Interviewer: The target is ferrous iron transport protein A from Fervidicoccus: MKKLSEVAEGELVNVIEINGGDGLKQKLFRLGIMPGTEIKVIRNSIGPIIAEVRGVQIAIGRGMASKIIVIEKESFKKGMGDSKDYLSR

The starting antibody Fv, numbered sequentially along each chain, is: VH: EVQLVESGGGVVQPGGSLRLSCVASGFTFRRYMFNWVRQAPGKGLEWVAFVSFVGRMKYYAESVRGRFTISRDDSKNTVFLQMDSLRPEDTAIYYCAKNRGPYESSSFNYALAHWGQGTLVTVSS VL: QSALTQPASVSGSPGQSITISCTGTSSDVGRLNYVSWYRQHPGEAPKAIIFDVSKRPSGISNRFSGSKFGNTASLTISGLQAEDEADYYCAALSFPPFGLFGGGTKVTVL

Co-folded model of the target and the binder:
Amino acid sequence: MKKLSEVAEGELVNVIEINGGDGLKQKLFRLGIMPGTEIKVIRNSIGPIIAEVRGVQIAIGRGMASKIIVIEKESFKKGMGDSKDYLSR
Amino acid sequence: EVQLVESGGGVVQPGGSLRLSCVASGFTFRRYMFNWVRQAPGKGLEWVAFVSFVGRMKYYAESVRGRFTISRDDSKNTVFLQMDSLRPEDTAIYYCAKNRGPYESSSFNYALAHWGQGTLVTVSS
Amino acid sequence: QSALTQPASVSGSPGQSITISCTGTSSDVGRLNYVSWYRQHPGEAPKAIIFDVSKRPSGISNRFSGSKFGNTASLTISGLQAEDEADYYCAALSFPPFGLFGGGTKVTVL
């Protein structure tokens, strides 16, 4: 598991958890970002993360992105529920 | 075959407590999020509670907030609903339901893909 | 948090098409494509028949279709059959992120 802010461009990830207060969670929910959501990282260099969510590109500030815990899509499909490393945080 | 089996329903007086269990089988439990949905006799569906994959994100309908607690125990493949300070309006069939998982769609969604048979809770004097 | 609005009942004859509406707000049905539909036969648990507005789970007949326009989602049942007689519920996410259900629609096959 890693933070969305650490995901390489072009990678597909699934949201596992959101580590923040209710205000942050509500902002992300308005963007369609919740546990289980698939995100494609389009741009990740300097400035906001550009992500594709359900076919729509959105900008996510790096502060918010650092609180979105994700896993690579292939790892999510294969064994997210079976690995204690995914649950130790 | 995916199965969700609820238990722990019964008759209780107002102000009482019950703990519902939902035992899951036929799939990898840790890969899914879970919900409780209730249906009062002759009425529609009402979402009650939600628990995330890790079990840390929990959400509740306003009508039960502060009285009900959802939890999951991945070692037992079981979802729980602790119901305290029960009221007559909590009388309903309580269903356990799992969300769609990664094998069903690349766009994970919050549709309730599988439901148990439900367990009846009756709150009356 | 307000319930989604569905008609109380809809009826049709065998072979006809019927449509059930589900009206919410811009913050649930209108904004997010997390609309789902459930069929419930008497004495049974609900079963998902549509998710993500218009997608069918495996094993659900293509007679069932879903759509959305503005703040209203629609379920259409074509080629109406006796087995379609049931209660139908729409659901959407709202703020906070709950599954918000409609009041249900009883479908009667004449």

Designer: All structures and binding effects here are computed predictions, not measurements.

Interviewer: Light-chain P97E replaces a CDR-L3 proline resting on target Phe29 and Met34. Does predicted binding get worse or better?

Designer: Most likely neither, so the baseline stays. The glutamate has no lasting target contact, and the pose shifts. Heavy-chain Met57 and Tyr59 leave target Phe29 while light-chain Leu93 reaches it, which may even things out.

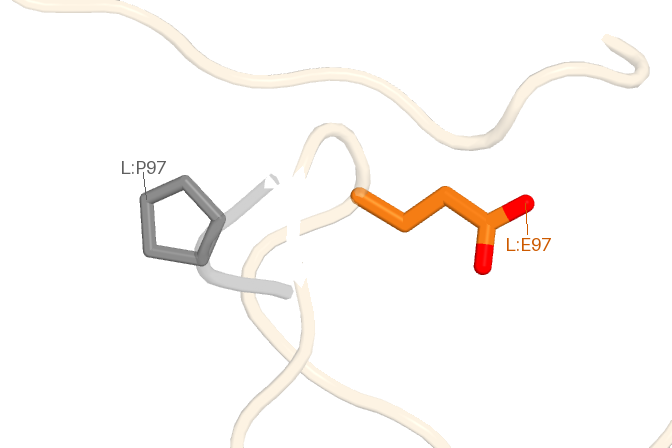
Light-chain P97E, with the old binder overlaid on the new pose, shows the old side chain gray and the new orange, with no target residue (blue in close-ups) near enough to draw. Each close-up shows one of several predicted models, with close polar atoms joined by dashes; only those that persist from model to model count as bonds in the text.

Interviewer: Light-chain R31P removes a CDR-L1 arginine that only grazes target Arg30. Is this mutant predicted to bind more strongly?

Designer: No, it appears comparable and is not kept. Proline makes no steady contact, and the arginine probably contributes little in this pose.

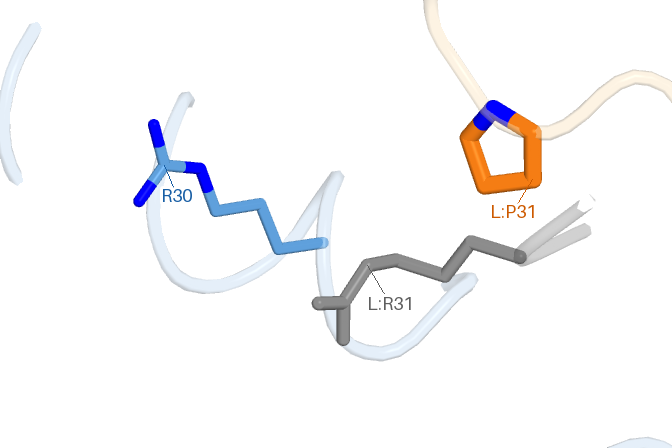
Light-chain R31P is shown beside target Arg30.

Interviewer: Heavy-chain V54R changes a CDR-H2 valine lying against target Glu17. Estimate whether it improves, impairs, or maintains binding.

Designer: It likely improves predicted binding and becomes the baseline. The pose shifts, and the arginine forms a salt bridge with target Glu17 while touching Met1. A positive side chain plausibly suits that acidic neighbor better than a nonpolar one.

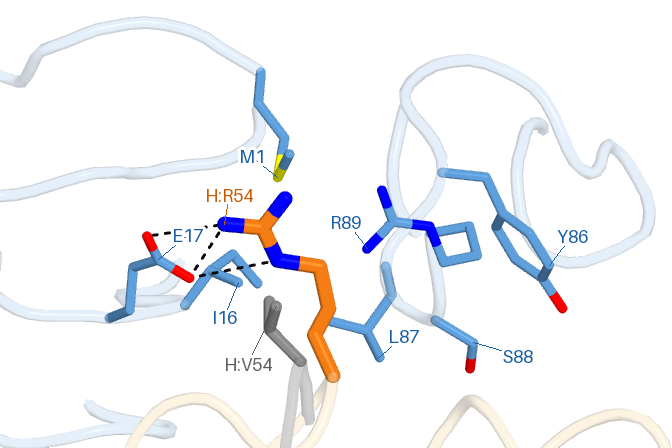
Heavy-chain V54R appears among target residues including Met1, Ile16 and Glu17.

Interviewer: Take heavy-chain Y103A + light-chain F95S. The CDR-H3 tyrosine touches target Phe76, Lys77 and Met80 and hydrogen-bonds to the Phe76 backbone; the CDR-L3 phenylalanine meets target Gln26 and Phe29. Does the pair give better predicted affinity than the baseline?

Designer: No, about equal predicted affinity, so neither is kept. In a shifted pose, alanine touches target Lys77 and serine just brushes Arg30. Both rings seem dispensable here, though their separate effects are unknown.

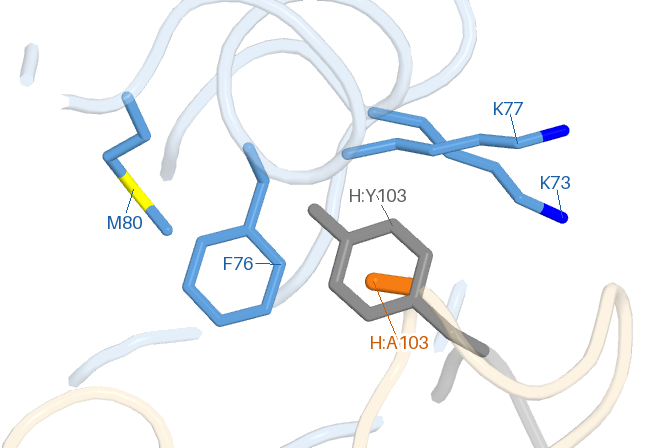
Heavy-chain Y103A is shown with target Lys73, Phe76, Lys77 and Met80.

Interviewer: Light-chain G30R replaces a CDR-L1 glycine with no stable target contact. Is binding expected to get worse or better?

Designer: Worse, most likely, so glycine stays. The arginine finds no partner, and heavy-chain Arg54 loses target Met1 and its salt bridge to Glu17. Glycine may permit a loop shape that seats the whole antibody.

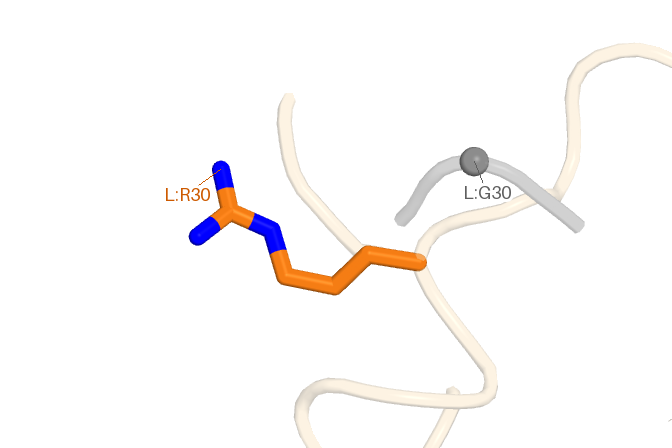
Light-chain G30R is shown with the old binder overlaid on the new pose and no target residue nearby.

Interviewer: Light-chain L93D replaces a CDR-L3 leucine nestled against target Met34. Is this mutant predicted to bind more strongly?

Designer: No, it appears to bind more weakly and is dropped. The pose shifts, and aspartate trades target Met34 for a salt bridge with target Arg54. That bridge probably cannot repay the lost hydrophobic packing and the cost of stripping water from a charge.

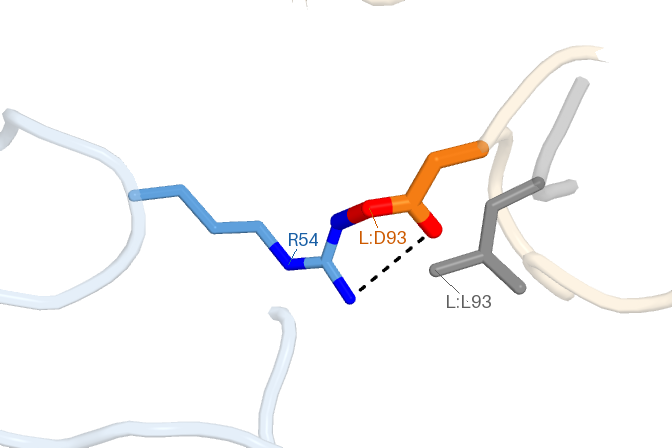
Light-chain L93D appears beside target Arg54, with the old binder overlaid on the new pose.

Interviewer: Heavy-chain R31G + light-chain L93F changes a CDR-H1 arginine touching target Met80 and that same leucine on target Met34. Does it improve, impair, or maintain modelled binding?

Designer: It likely maintains it, leaving the baseline unchanged. Glycine only skims target Phe76 and Met80, and phenylalanine has no steady contact. Heavy-chain Thr28 and Tyr32 pick up target Met80, perhaps compensating.

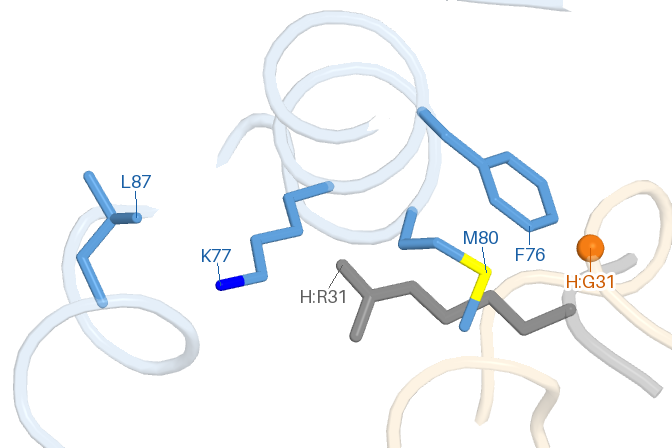
Heavy-chain R31G is shown with target Phe76, Lys77, Met80 and Leu87.

Interviewer: Heavy-chain Y103F + light-chain Y34Q alters the tyrosine on target Phe76, Lys77 and Met80, plus a CDR-L1 tyrosine against target Arg54. Does predicted affinity beat the baseline?

Designer: No, it is computed to be about equal, and neither carries forward. The pose shifts. Phenylalanine keeps only its packing on target Phe76, without the hydrogen bond, while glutamine still lies against target Arg54. That remaining packing may suffice.

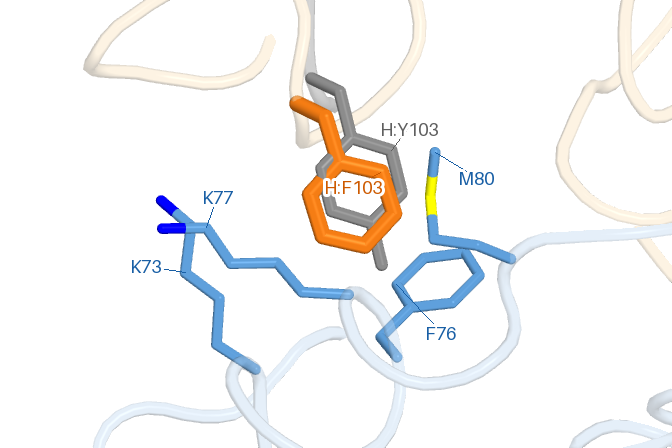
Heavy-chain Y103F appears with target Lys73, Phe76, Lys77 and Met80.

Interviewer: Light-chain L93W puts tryptophan where leucine meets target Met34. Does predicted binding get worse or better?

Designer: Worse, most likely, so it is set aside. Tryptophan still reaches target Met34, but light-chain Phe98 loses it. The large indole probably crowds this shared patch.

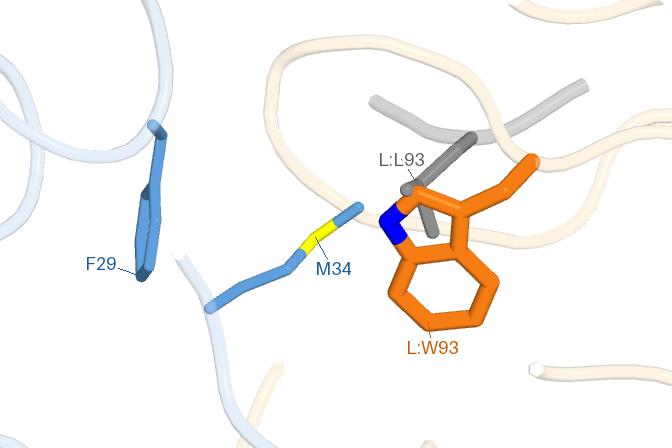
Light-chain L93W is shown with target Phe29 and Met34.

Interviewer: Heavy-chain M57N replaces a CDR-H2 methionine lying across target Glu17, Ile18, Lys25 and Pro35. Is this mutant predicted to bind more strongly?

Designer: Yes, it appears to, and it becomes the baseline. Asparagine keeps target Glu17 and Pro35 and hydrogen-bonds to the Ile18 backbone, while heavy-chain Tyr59 takes over target Lys25. The short amide likely satisfies an exposed backbone group on that strand better than methionine can.

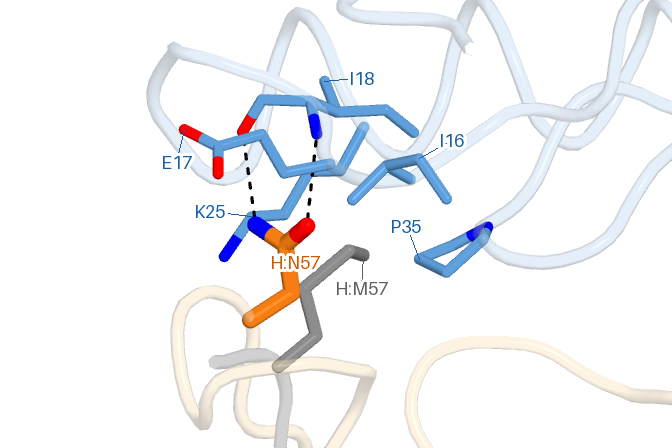
Heavy-chain M57N appears with target Ile16, Glu17, Ile18, Lys25 and Pro35.

Interviewer: Light-chain F98W enlarges a CDR-L3 ring touching target Met34. Estimate whether it improves, impairs, or maintains binding.

Designer: It likely maintains predicted binding, so phenylalanine stays. Tryptophan holds target Met34 and adds Pro35, but the extra surface apparently brings no net benefit.

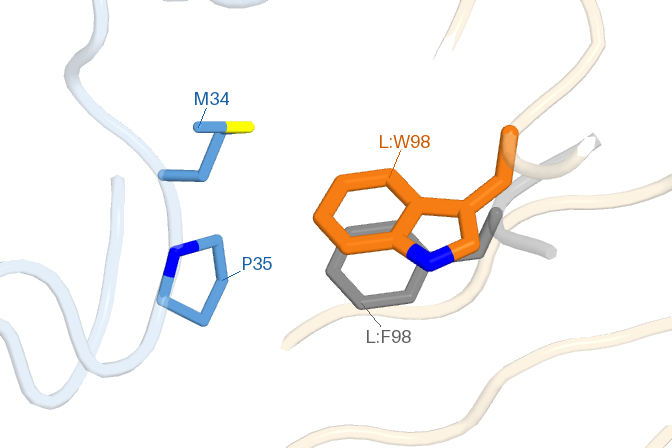
Light-chain F98W is shown with target Met34 and Pro35.

Interviewer: Heavy-chain P102I + light-chain L93P changes a CDR-H3 proline on target Phe76 and the leucine on target Met34. Does this give better affinity than the baseline?

Designer: Yes, better predicted affinity, and both replacements enter the baseline. Isoleucine meets target Asn14, and the new proline keeps target Met34. As the pose shifts, heavy-chain Phe108 gains a backbone hydrogen bond to target Arg54. Heavy-chain Phe50 and Arg54 reach target Pro35 and Ile16 respectively, though heavy-chain Phe53 leaves target Phe76. Proline restricts backbone shape, so the loops may settle differently, but neither replacement can be credited alone.

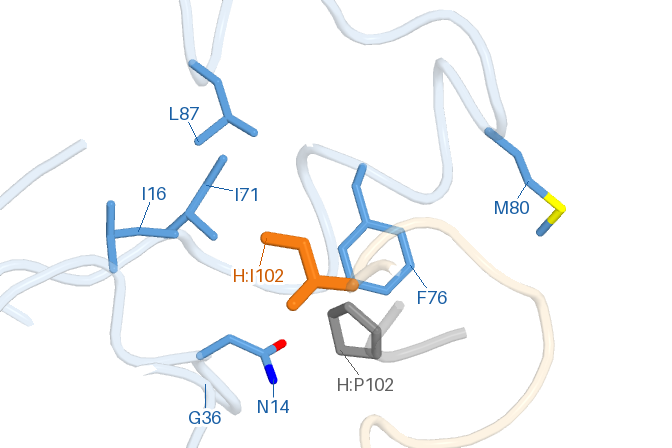
Heavy-chain P102I appears among target residues including Asn14, Ile16, Ile71 and Phe76.

Interviewer: Heavy-chain F50Y adds a hydroxyl to the CDR-H2 ring now resting on target Pro35. Is binding expected to get worse or better?

Designer: Worse, most likely, so the baseline stands. Tyrosine only grazes target Pro35, and target Arg54 loses its hydrogen bond to heavy-chain Phe108 and its packing with light-chain Leu32. The hydroxyl may fit poorly in a snug nonpolar spot.

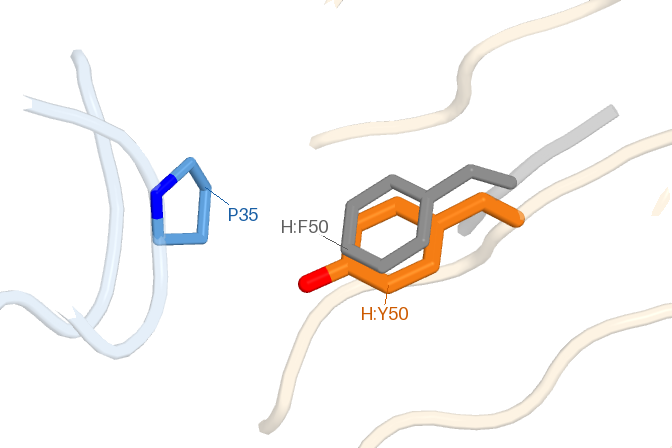
Heavy-chain F50Y is shown beside target Pro35.

Interviewer: Heavy-chain S105P + light-chain F98W changes a CDR-H3 serine without steady target contact and the phenylalanine on target Met34. Is stronger binding predicted?

Designer: No, it appears weaker, and both are dropped. Neither new residue holds the target, and the same Phe108 and Leu32 interactions of the binder with target Arg54 disappear. Proline may distort the loop, but the tryptophan's neutral result comes from an earlier baseline, so either could be responsible.

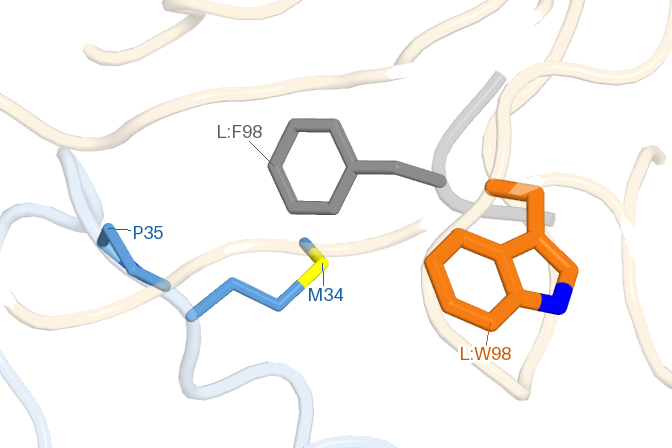
Light-chain F98W from this pair appears with target Met34 and Pro35.

Interviewer: Light-chain Y34S shrinks the tyrosine now spanning target Met34 and Arg54. Does it improve, impair, or maintain modelled binding?

Designer: It likely impairs it severely, so tyrosine stays. Serine scarcely reaches target Arg54, and the pose shifts. Heavy-chain Phe108 and Tyr110 lose hydrogen bonds to target Arg54 and the Thr37 backbone respectively. A new salt bridge from heavy-chain Arg30 to target Asp85 does not compensate. Since glutamine is tolerated in an earlier pair, reach may matter more than the ring itself.

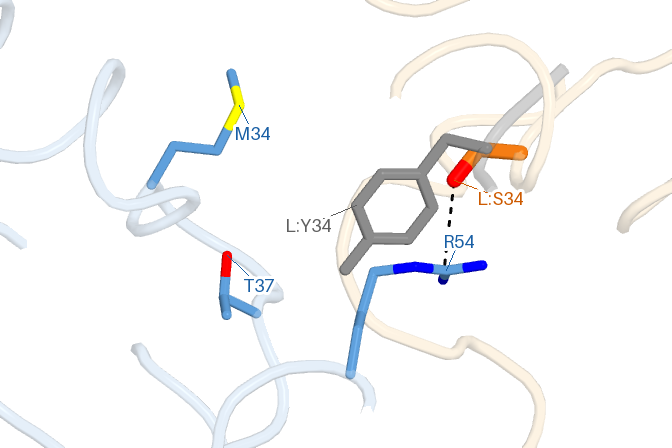
Light-chain Y34S is shown with target Met34, Thr37 and Arg54.

Interviewer: Light-chain L32I alters a CDR-L1 leucine that touches target Gly32, Val53 and Arg54, with a backbone hydrogen bond to that arginine. Is predicted affinity better than the baseline's?

Designer: No, poorer predicted affinity, so leucine remains. Isoleucine keeps none of those contacts. It is the same size but branches nearer the backbone, which probably spoils the fit.

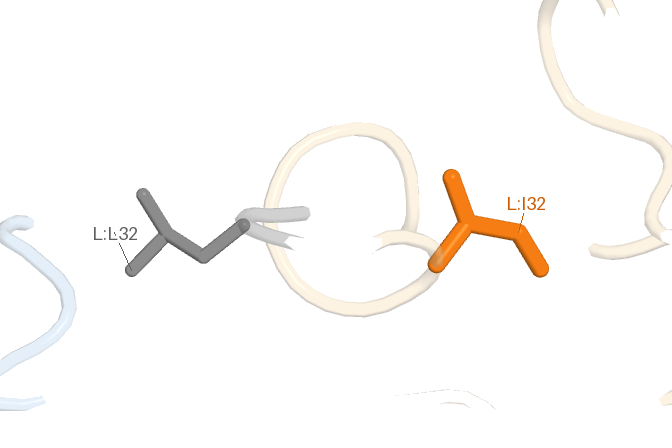
Light-chain L32I is shown with the old binder overlaid on the new pose and no target residue within drawing range.

Interviewer: Light-chain S94A removes the hydroxyl from a CDR-L3 serine that just brushes target Phe29. Does predicted binding get worse or better?

Designer: Worse, most likely, so serine stays. Alanine brushes target Phe29 too, so the local contacts do not explain it. Light-chain Arg31 and heavy-chain Phe108 lose hydrogen bonds to the target, suggesting an indirect effect.

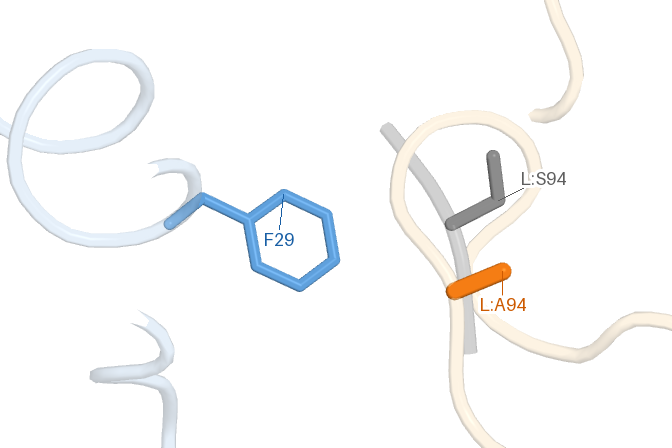
Light-chain S94A appears beside target Phe29.

Interviewer: Heavy-chain R54H replaces the arginine that touches target Met1 and Ile16 and pairs with Glu17. Is this mutant predicted to bind more strongly?

Designer: No, it appears to bind more weakly, so arginine stays. Histidine keeps target Met1 and Ile16 but loses the salt bridge. Shorter and mostly uncharged, it probably shares valine's inability to complement that glutamate.

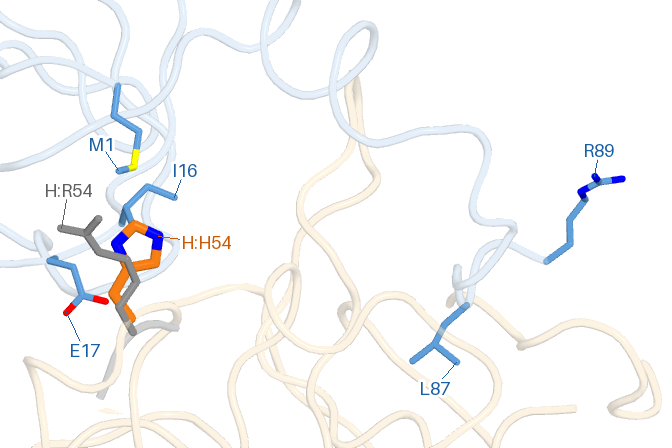
Heavy-chain R54H is shown among target residues including Met1, Ile16 and Glu17.

Interviewer: Which design comes out best overall?

Designer: The one carrying heavy-chain V54R + M57N + P102I and light-chain L93P, which is predicted to bind far better than the start, with a confidently modelled interface.

Its sequence is: VH: EVQLVESGGGVVQPGGSLRLSCVASGFTFRRYMFNWVRQAPGKGLEWVAFVSFRGRNKYYAESVRGRFTISRDDSKNTVFLQMDSLRPEDTAIYYCAKNRGIYESSSFNYALAHWGQGTLVTVSS VL: QSALTQPASVSGSPGQSITISCTGTSSDVGRLNYVSWYRQHPGEAPKAIIFDVSKRPSGISNRFSGSKFGNTASLTISGLQAEDEADYYCAAPSFPPFGLFGGGTKVTVL

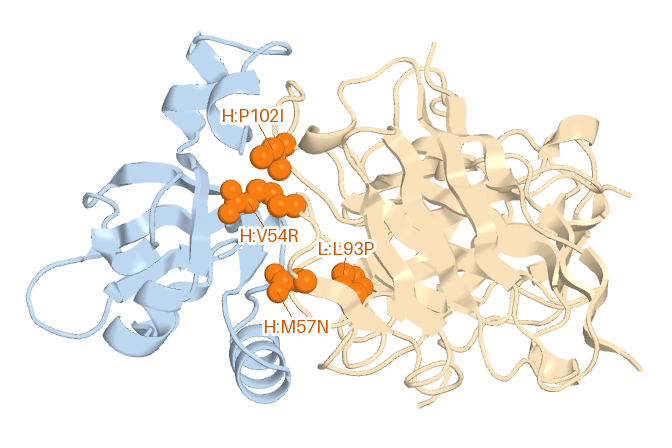
The whole final complex shows the target pale blue, the binder pale orange, and side chains that differ from the start as orange spheres.

Interviewer: What does this target want from a binder?

Designer: Along target Glu17 and Ile18, the predictions favor polar partners: a long positive side chain at heavy-chain 54 for the salt bridge, and a short amide at heavy-chain 57 for the backbone. Single replacements support each.

Around target Met34 and Pro35, they favor closely fitted nonpolar groups, including heavy-chain Phe50 and light-chain Phe98 and Pro93. That proline's benefit is seen only together with heavy-chain Ile102.

Target Arg54 is best enclosed by light-chain Leu32 and a far-reaching side chain such as light-chain Tyr34, with a salt bridge from light-chain Asp52 and a backbone hydrogen bond from heavy-chain Phe108. Losing that hydrogen bond repeatedly accompanies weaker predicted binding.

The predictions disfavor aspartate or tryptophan at light-chain 93, a hydroxyl on heavy-chain Phe50, histidine at heavy-chain 54, isoleucine at light-chain 32 and especially serine at light-chain 34. They also favor keeping light-chain Gly30 and Ser94, which hardly meet the target but may position the residues that do.